Side-chain requirements for a nanobody against a GIY-YIG domain protein

The target is a GIY-YIG domain-containing protein from Terriglobia, and the sequence used may represent a single domain of it.

Target sequence: MPFEQITPRPFTAEGVHTYAPSVGGVYGISNAREWIYIGHTDNIRRALLDHFQDAGSDLMRKKPQGFVYEVCDELRCLSRQNRLVLEYEPACNRRSHGDR

The binder is a 120-residue nanobody, numbered sequentially along its chain rather than by an antibody convention.

Starting binder: QVQLQESGGGLVQPGGSLRLSCAASGSPIGNLVVGWYRQDPGKGRELVALIETDGDTWYAGSVKGRFTISRDNAKNTVYLEMSSLKPEDTAVYYCNAQREGEGEERPAFWGQGTQVTVSS

The predicted pose of the binder on its target:
């Protein structure tokens, strides 16, 4: 199942501050060509802002342009993230963030 | 309804310090997510520091360790303490406040800005 939010917001610290909520959920990061990364977190705004602290990461080297999110509780977020990763096959979900 | 007024800008030498203030009216500042932005010539407006309603903070990498955002609820004011200032910190600094919410875009409130100039 795709993300329920259909319009990506600008992936900048400013866009994240403007649009991302400070609650738990899943999020996706994209550029004009592909989905780059899908994650889950107890705080969507904090997790997205933290990506800007590592400008040399594989994720940031892909020049992300947009983000989407869905609010969900912690118990559902992992399974929701896993389904989204299977659907979109984002470029950086394996080995880029040491997920696990 | 929410109004923000920045103050504390000025001219300072490299390595110097300044304290910016963002005084709010129309809402308790503790109910707002407050950020400091800066706009320097030739670049867009940059978020440099953020304080959440619960007091959690975030800093841009370019200022982390040199700038400190804080809140005084009794004075209804957010501060940006800037130290070890560099010429590249020269900009107009804007206070921004947002209410927490979901769904549609949350309204943002902006101050008029205060100039910080770092030069020898």
């Amino acid at each position: 199942m795709p993300f329920e939010q259909i319009t990506p917001r600008p992936f900048t610290a400013e866009g994240v501050h403007t649009y991302a909520p400070s609650v738990g959920g899943v999020y996706g990061i994209s550029n004009a060509r592909e989905w780059i990364y899908i994650g889950h977190t107890d705080n969507i705004r904090r997790a997205l802002l933290d990506h800007f602290q590592d400008a040399g990461s594989d994720l940031m080297r892909k020049k992300p342009q947009g983000f989407v999110y869905e609010v969900c509780d912690e118990l559902r977020c992992l399974s929701r993230q896993n389904r989204l990763v299977l659907e979109y096959e984002p470029a950086c979900n394996r080995r880029s963030h040491g997920d696990r | 309804q929410v109004q923000l007024q920045e103050s504390g800008g000025g001219l300072v030498q490299p390595g110097g310090s300044l304290r910016l203030s963002c005084a709010a009216s129309g809402s308790p500042i503790g109910n707002l997510v407050v950020g400091w932005y800066r706009q320097d010539p030739g670049k867009g407006r940059e978020l440099v520091a953020l304080i959440e309603t619960d007091g959690d903070t975030w800093y841009a990498g370019s200022v982390k360790g040199r700038f400190t955002i804080s809140r005084d609820n009794a004075k209804n004011t957010v501060y940006l303490e800037m130290s070890s200032l560099k010429p590249e910190d020269t900009a107009v600094y804007y206070c921004n406040a947002q209410r927490e919410g979901e769904g549609e875009e949350r309204p943002a409130f902006w101050g008029q800005g205060t100039q910080v100039t770092v030069s020898s």

All structures and changes in binding described here are computed, not measured. The site lies mainly on helices, taking in target A13, E14, H17, T18, Y19, R45, L49 and Q53, together with S22 in a loop. The starting binder meets it with framework residues Y37 and L47 and with its CDR2 and CDR3 loops. Each mutant is compared with the reference, the best design up to that point.

If V33T/L50V/N96G/G101L is introduced, the binder is predicted to bind far worse, and the starting design remains the reference. Binder L50 originally rests against target H17, which V33 and N96 also graze, while G101 lies near target P21. The mutant yields no reliable pose. Shortening the side chains around H17 may leave its ring unsupported, but no single mutation can be blamed.

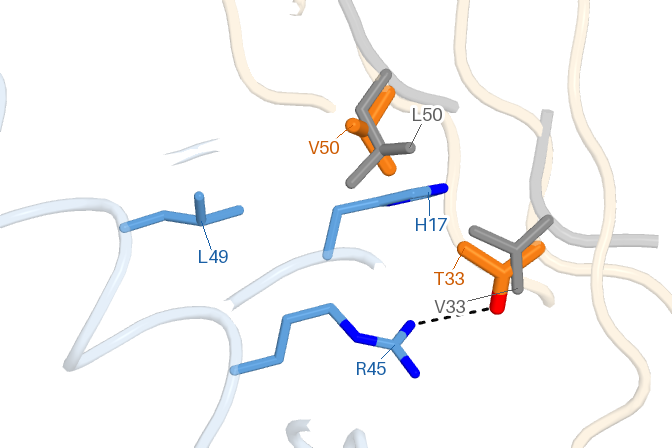
L50V and V33T beside target H17, R45 and L49, with old side chains in gray, new ones in orange and target residues in blue. Dashes in these pictures mark polar contacts in a single prediction; some don't hold up in repeat predictions, and the text doesn't count them.

The predicted affinity of D56E comes out about even with the reference, which is retained. In CDR2, the aspartate only brushes target R46, whereas the longer glutamate forms a salt bridge with it. An exposed ion pair may gain little once the costs of shedding water and ordering a flexible side chain are paid.

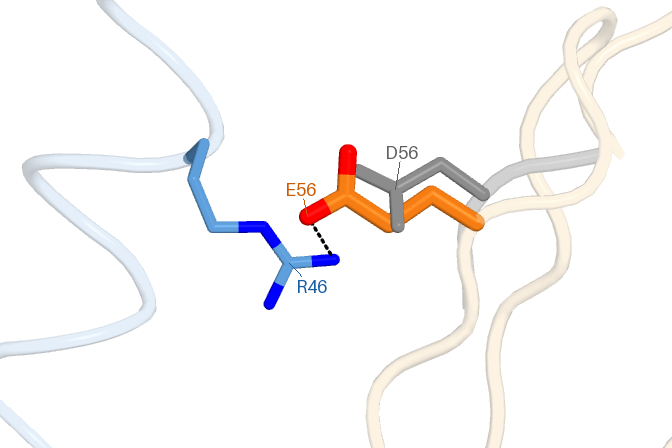
D56E beside target R46.

Under D56N/N96F/E100L/R106S, the modelled interface becomes far weaker, and the mutant is set aside. In the reference, binder E100 pairs with target R45 and hydrogen-bonds to the S22 backbone, while R106 bonds to the backbone of target T18 and Y19. Leucine cannot make such bonds, serine is probably too short, and phenylalanine may crowd target H17. With no dependable pose, these remain possibilities.

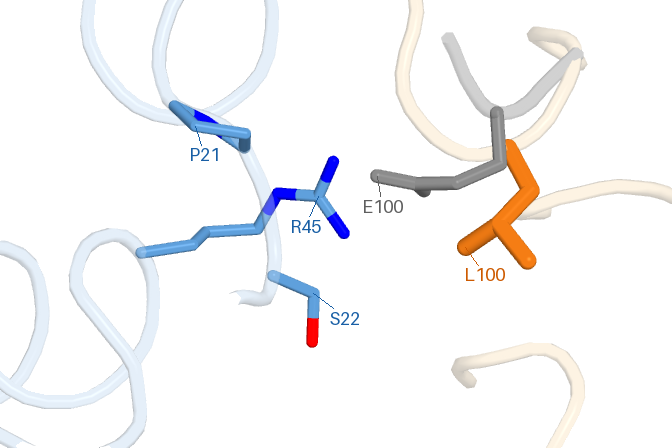
E100L, with the mutant laid onto the earlier design's pose, near target P21, S22 and R45.

With E105F, the complex is predicted to hold about as well as before, so the reference stands. Neither side chain at this CDR3 position keeps steady contact with the target, which suggests the ring has nothing to bury itself against. A new hydrogen bond from binder Q98 to target H17 brings no evident advantage.

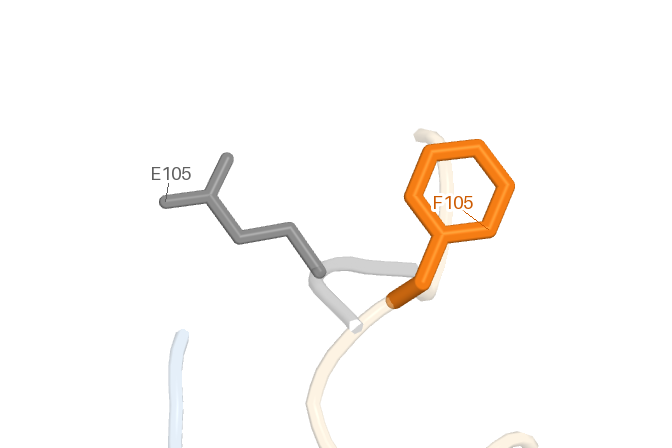
E105F, with the old binder laid onto the new pose and no target residue close enough to draw.

Following W58F, predicted binding is reduced, and the tryptophan is kept. Both rings at this CDR2 position lie against target A13 and L49, but only tryptophan also hydrogen-bonds to the L49 backbone. Phenylalanine lacks the indole NH and offers less surface, which probably explains the loss.

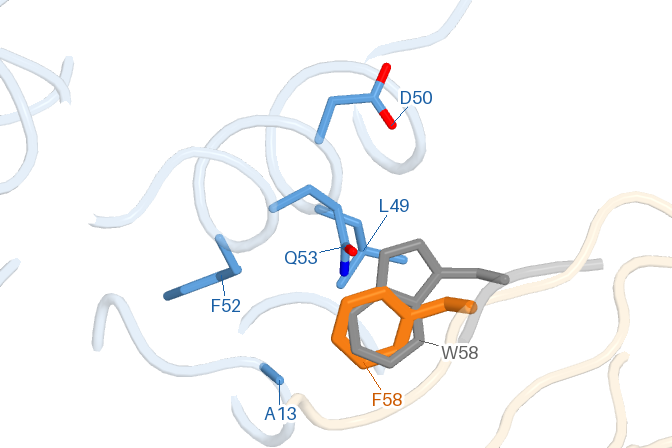
W58F beside target A13, L49, D50, F52 and Q53.

If A108S is made, the binder is expected to bind better, and this mutant becomes the reference. Neither alanine nor serine at this CDR3 position makes lasting contact with the target. Elsewhere, binder D56 gains a salt bridge with target R46, and Q98 and R106 gain hydrogen bonds to the backbone of target H17 and A20, respectively. The effect appears indirect, perhaps through the way the loop settles.

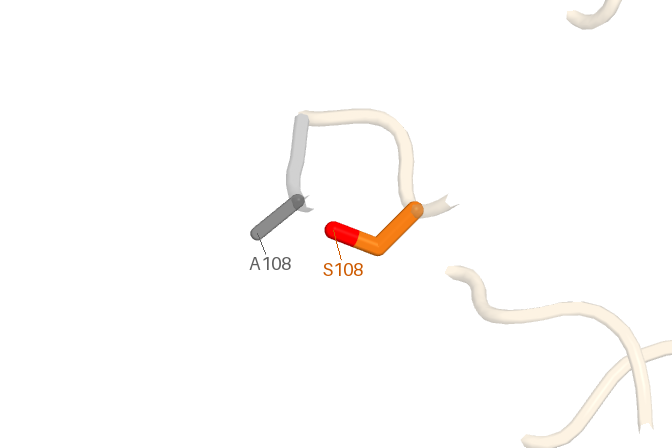
A108S, with no target residue close enough to draw.

The computed affinity of D56H/R99E/E105D comes out ahead, and all three mutations are carried forward. Binder H56 lies against target R46 in place of the aspartate's salt bridge, and binder D54 now supplies a bridge instead. Positions 99 and 105 in CDR3 have no steady contacts before or after. Giving the arginine both a ring and a carboxylate may help, although the contribution of H56 is not isolated.

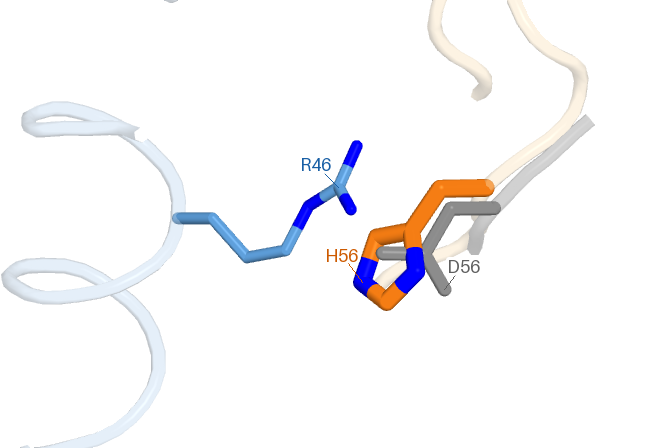
D56H beside target R46.

Under W58S/E100D/E102Q/E104Q, the interface is predicted to become far weaker, leaving the reference unchanged. In that reference, binder W58 covers target A13 and L49, E100 pairs with R45, and E102 touches V23. Binder E104 bridges to target R9, lies against Y19 and Y69, and hydrogen-bonds to Y69. No credible pose emerges for the mutant. Removal of the tryptophan is a plausible cause, given W58F, but the altered CDR3 acids may also contribute.

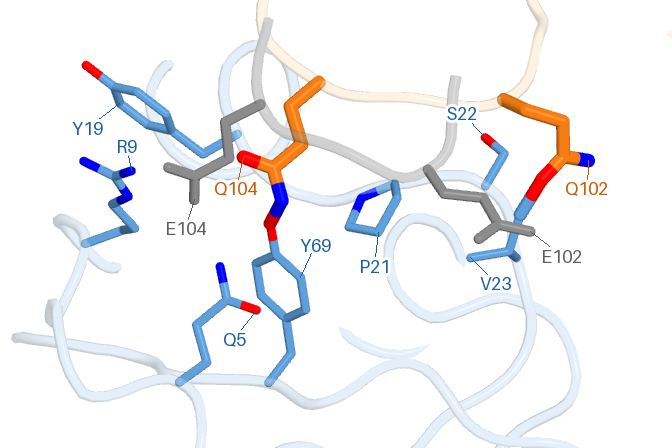
E104Q and E102Q near target Q5, R9, Y19, P21, S22, V23 and Y69.

Owing to E100Y/E104Y/R106L, the modelled complex weakens greatly, and the mutations are dropped. Binder Y100 and Y104 rest on target S22 and Y69, but the salt bridges with R45 and R9 are gone. Binder L106 loses the arginine's hydrogen bonds to the backbone of target T18 and A20 and finds no stable replacement. The new packing apparently fails to repay so broad a loss of polar contacts.

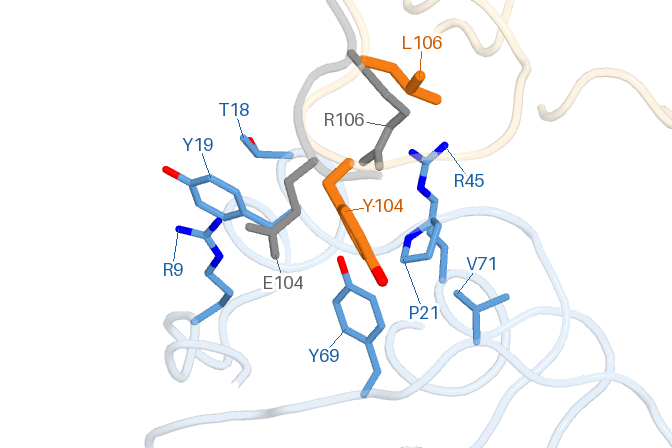
E104Y and R106L near target R9, T18, Y19, P21, R45, Y69 and V71.

Following D54Y/Y59K/E102L/G103D, predicted binding is sharply reduced, and the reference is kept. The pose shifts, and none of the new side chains holds a contact. Binder position 54 loses its salt bridge with target R46, position 59 its backbone hydrogen bond to Q53, and position 102 its contact with V23. Hydrogen bonds from binder K64 to target Q53 and from Q98 to R45 also disappear. The damage therefore seems spread across the interface.

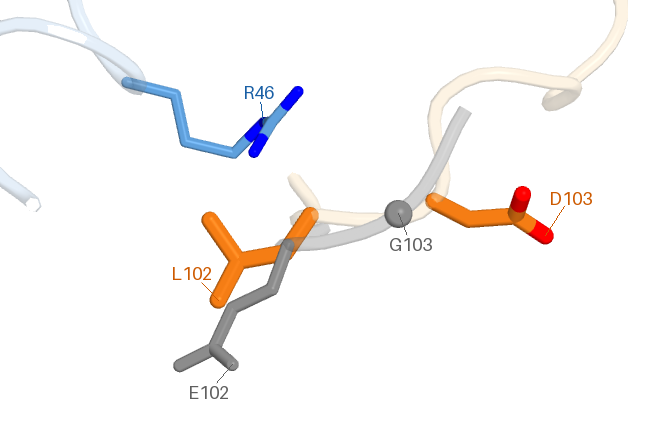
E102L and G103D, with the old binder laid onto the new pose and target R46 drawn.

If N31D/G55D/E102R/R106M is introduced, the binder is predicted to bind better, and the mutant takes over as the reference. Binder R106 bonded to the target backbone but sat close to the like charge of target R45, whereas M106 settles against Y19 and P21. Binder R102 only skims target P21, V23, Y69 and V71, and D31 and D55 make no steady contact. Binder N96 now leans on target H17 and Q98 bonds to the T18 backbone, while E100 and E104 lose their salt bridges and E104 leaves Y19.

Relief of repulsion and new nonpolar contact may account for the gain, though methionine cannot be credited alone. The lost bridges are evidently dispensable in this setting, and the earlier L106 mutant shows that a hydrophobic residue here does not guarantee contact.

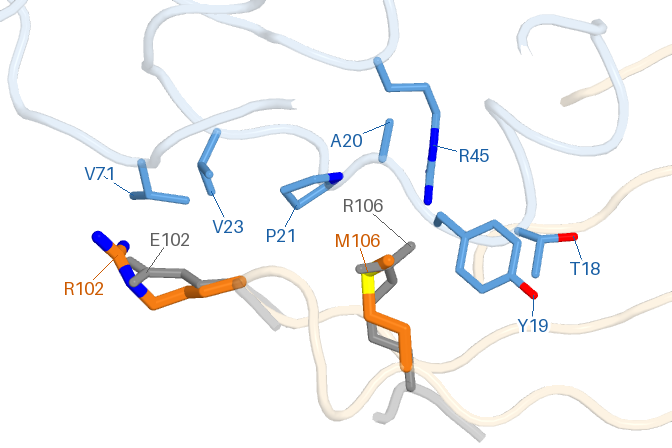
R106M and E102R near target T18, Y19, A20, P21, V23, R45 and V71.

The predicted affinity of E52R comes out far behind, so the glutamate stays. In the reference, this CDR2 residue hydrogen-bonds to target S22 and forms salt bridges with both R45 and R46. The mutant has no trustworthy pose. Reversing the charge presumably turns attraction into repulsion and forces a bulkier side chain against the arginines.

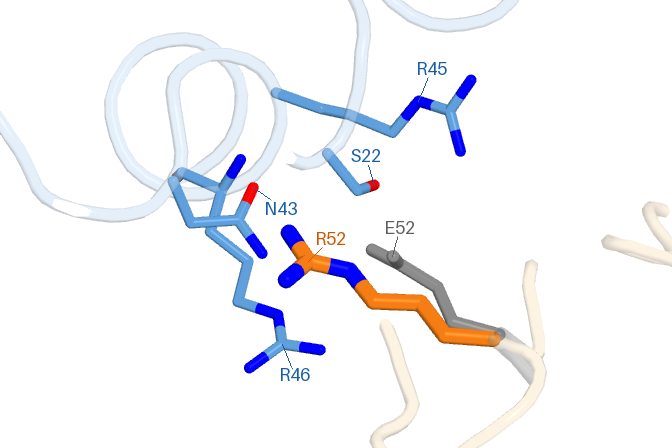
E52R, with the mutant laid onto the earlier design's pose, near target S22, N43, R45 and R46.

Under D54F/G101I/R102K/E104D, the computed interface becomes far weaker, and the mutant is discarded. Binder F54 cannot replace the salt bridge with target R46, and I101 and K102 lose the light contacts around target P21 and V23. Position 104 stays clear of the target. Binder N96 also leaves target H17, and Q98 loses its bond to the T18 backbone. Besides the lost charge, replacing glycine with a branched residue may distort CDR3.

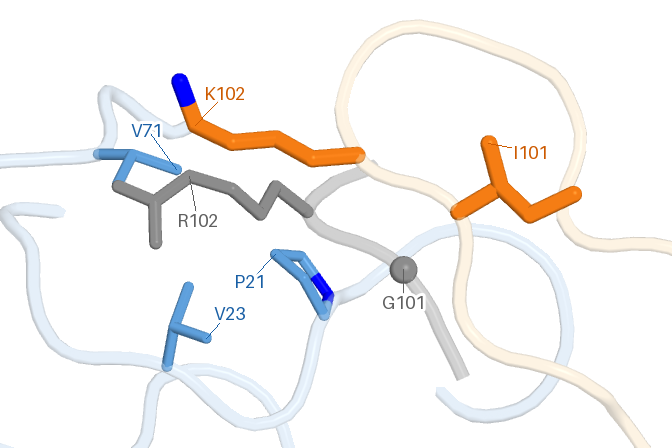
R102K and G101I near target P21, V23 and V71.

Owing to H56D/Q98L/R102E, the complex is expected to weaken, and the reference stands. Binder Q98 hydrogen-bonds to target R45 and to the backbone of H17 and T18, whereas leucine merely grazes them. D56 has only slight contact with target R46, and E102 remains peripheral. Binder E100 regains its bridge to target R45, but D54 loses its bridge to R46 and E52 its bond to S22. The missing glutamine amide is a likely contributor.

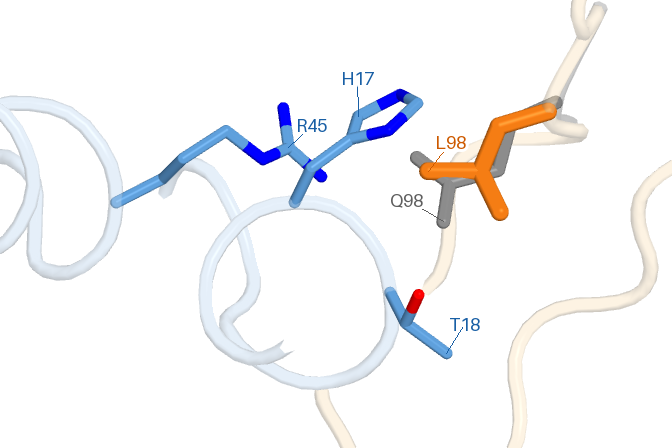
Q98L beside target H17, T18 and R45.

Following E52D/N96T/G103S, predicted binding is reduced, and none of the mutations is adopted. The shorter binder D52 still pairs with target R46 but no longer reaches R45 or S22. T96 has little hold on target H17, and S103 loses the glycine's faint contacts. Binder M106 comes away from target Y19 and P21, while Q98 gains packing on H17. Binder R102 replaces Q98 in bonding to the target T18 backbone, which brings it near the like charge of R45. Reach at position 52 thus seems to matter alongside charge.

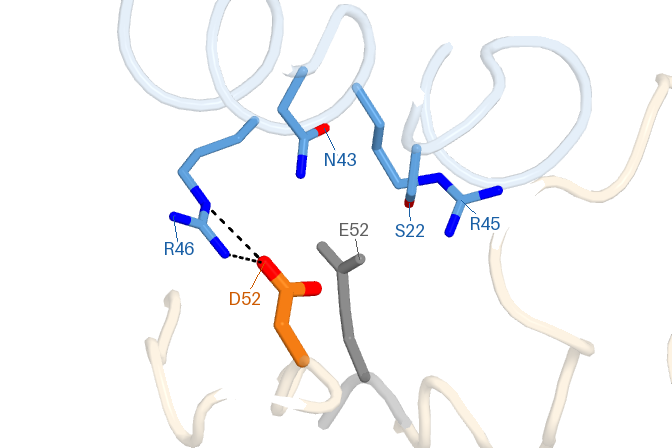
E52D beside target S22, N43, R45 and R46.

If L50D/E52D/Y59N/R102V is made, the binder is predicted to bind far worse, and the reference is retained. Binder D50 hydrogen-bonds to target H17 and touches L49, but D52 makes no salt bridge. N59 preserves the backbone bond to target Q53, and V102 rests on V71. Binder V33 gains contact with target R45, and N96 trades packing on H17 for a hydrogen bond, while Y37 loses its bond to H17 and D54 its bridge to R46. The new contacts probably cannot offset unpaired arginines and a charge placed where leucine sat.

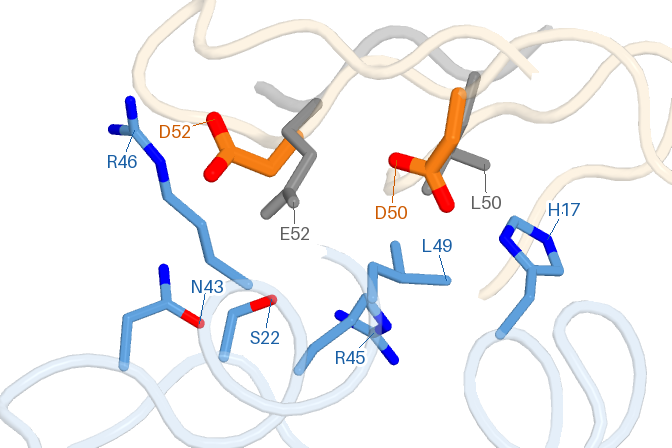
E52D and L50D near target H17, S22, N43, R45, R46 and L49.

The best design overall is therefore N31D/G55D/D56H/R99E/E102R/E105D/R106M/A108S. It is predicted to bind far better than the starting nanobody, and its interface is modelled with confidence.

Final binder: QVQLQESGGGLVQPGGSLRLSCAASGSPIGDLVVGWYRQDPGKGRELVALIETDDHTWYAGSVKGRFTISRDNAKNTVYLEMSSLKPEDTAVYYCNAQEEGRGEDMPSFWGQGTQVTVSS

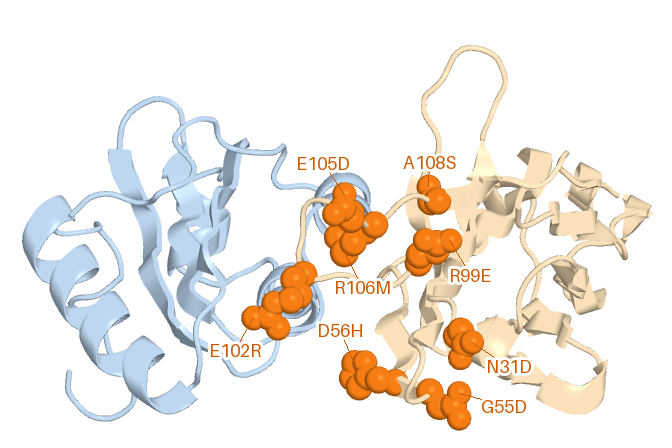
The whole final complex, with the target in pale blue, the binder in pale orange and side chains that differ from the start as orange spheres.

Against this target, the predictions favor a binder that surrounds H17 and offers acidic partners to R45 and R46. Binder Y37, L47, L50 and N96 enclose the histidine, with Y37 and L47 also hydrogen-bonding to target H17 and E14, respectively. Position 52 is best served by a glutamate long enough to reach both arginines, supported by D54 and H56 at R46. Position 58 favors tryptophan, which combines packing on target A13 and L49 with a hydrogen bond, while the backbone of position 59 engages target Q53. In CDR3, the favored design has a glutamine at 98 for target R45 and the H17 and T18 backbone, a methionine at 106 against target Y19 and P21, and a serine at 108 that seems to act indirectly.

The clearest changes to avoid are a positive charge at binder position 52 and a smaller ring at 58, each tested alone. Shortening E52, placing aromatics at 54, replacing L50 or G101, and removing the amide of Q98 also accompany weaker predicted binding, though only in combination with other mutations. An added salt bridge at 56 or an aromatic ring at 105 offers no predicted gain by itself.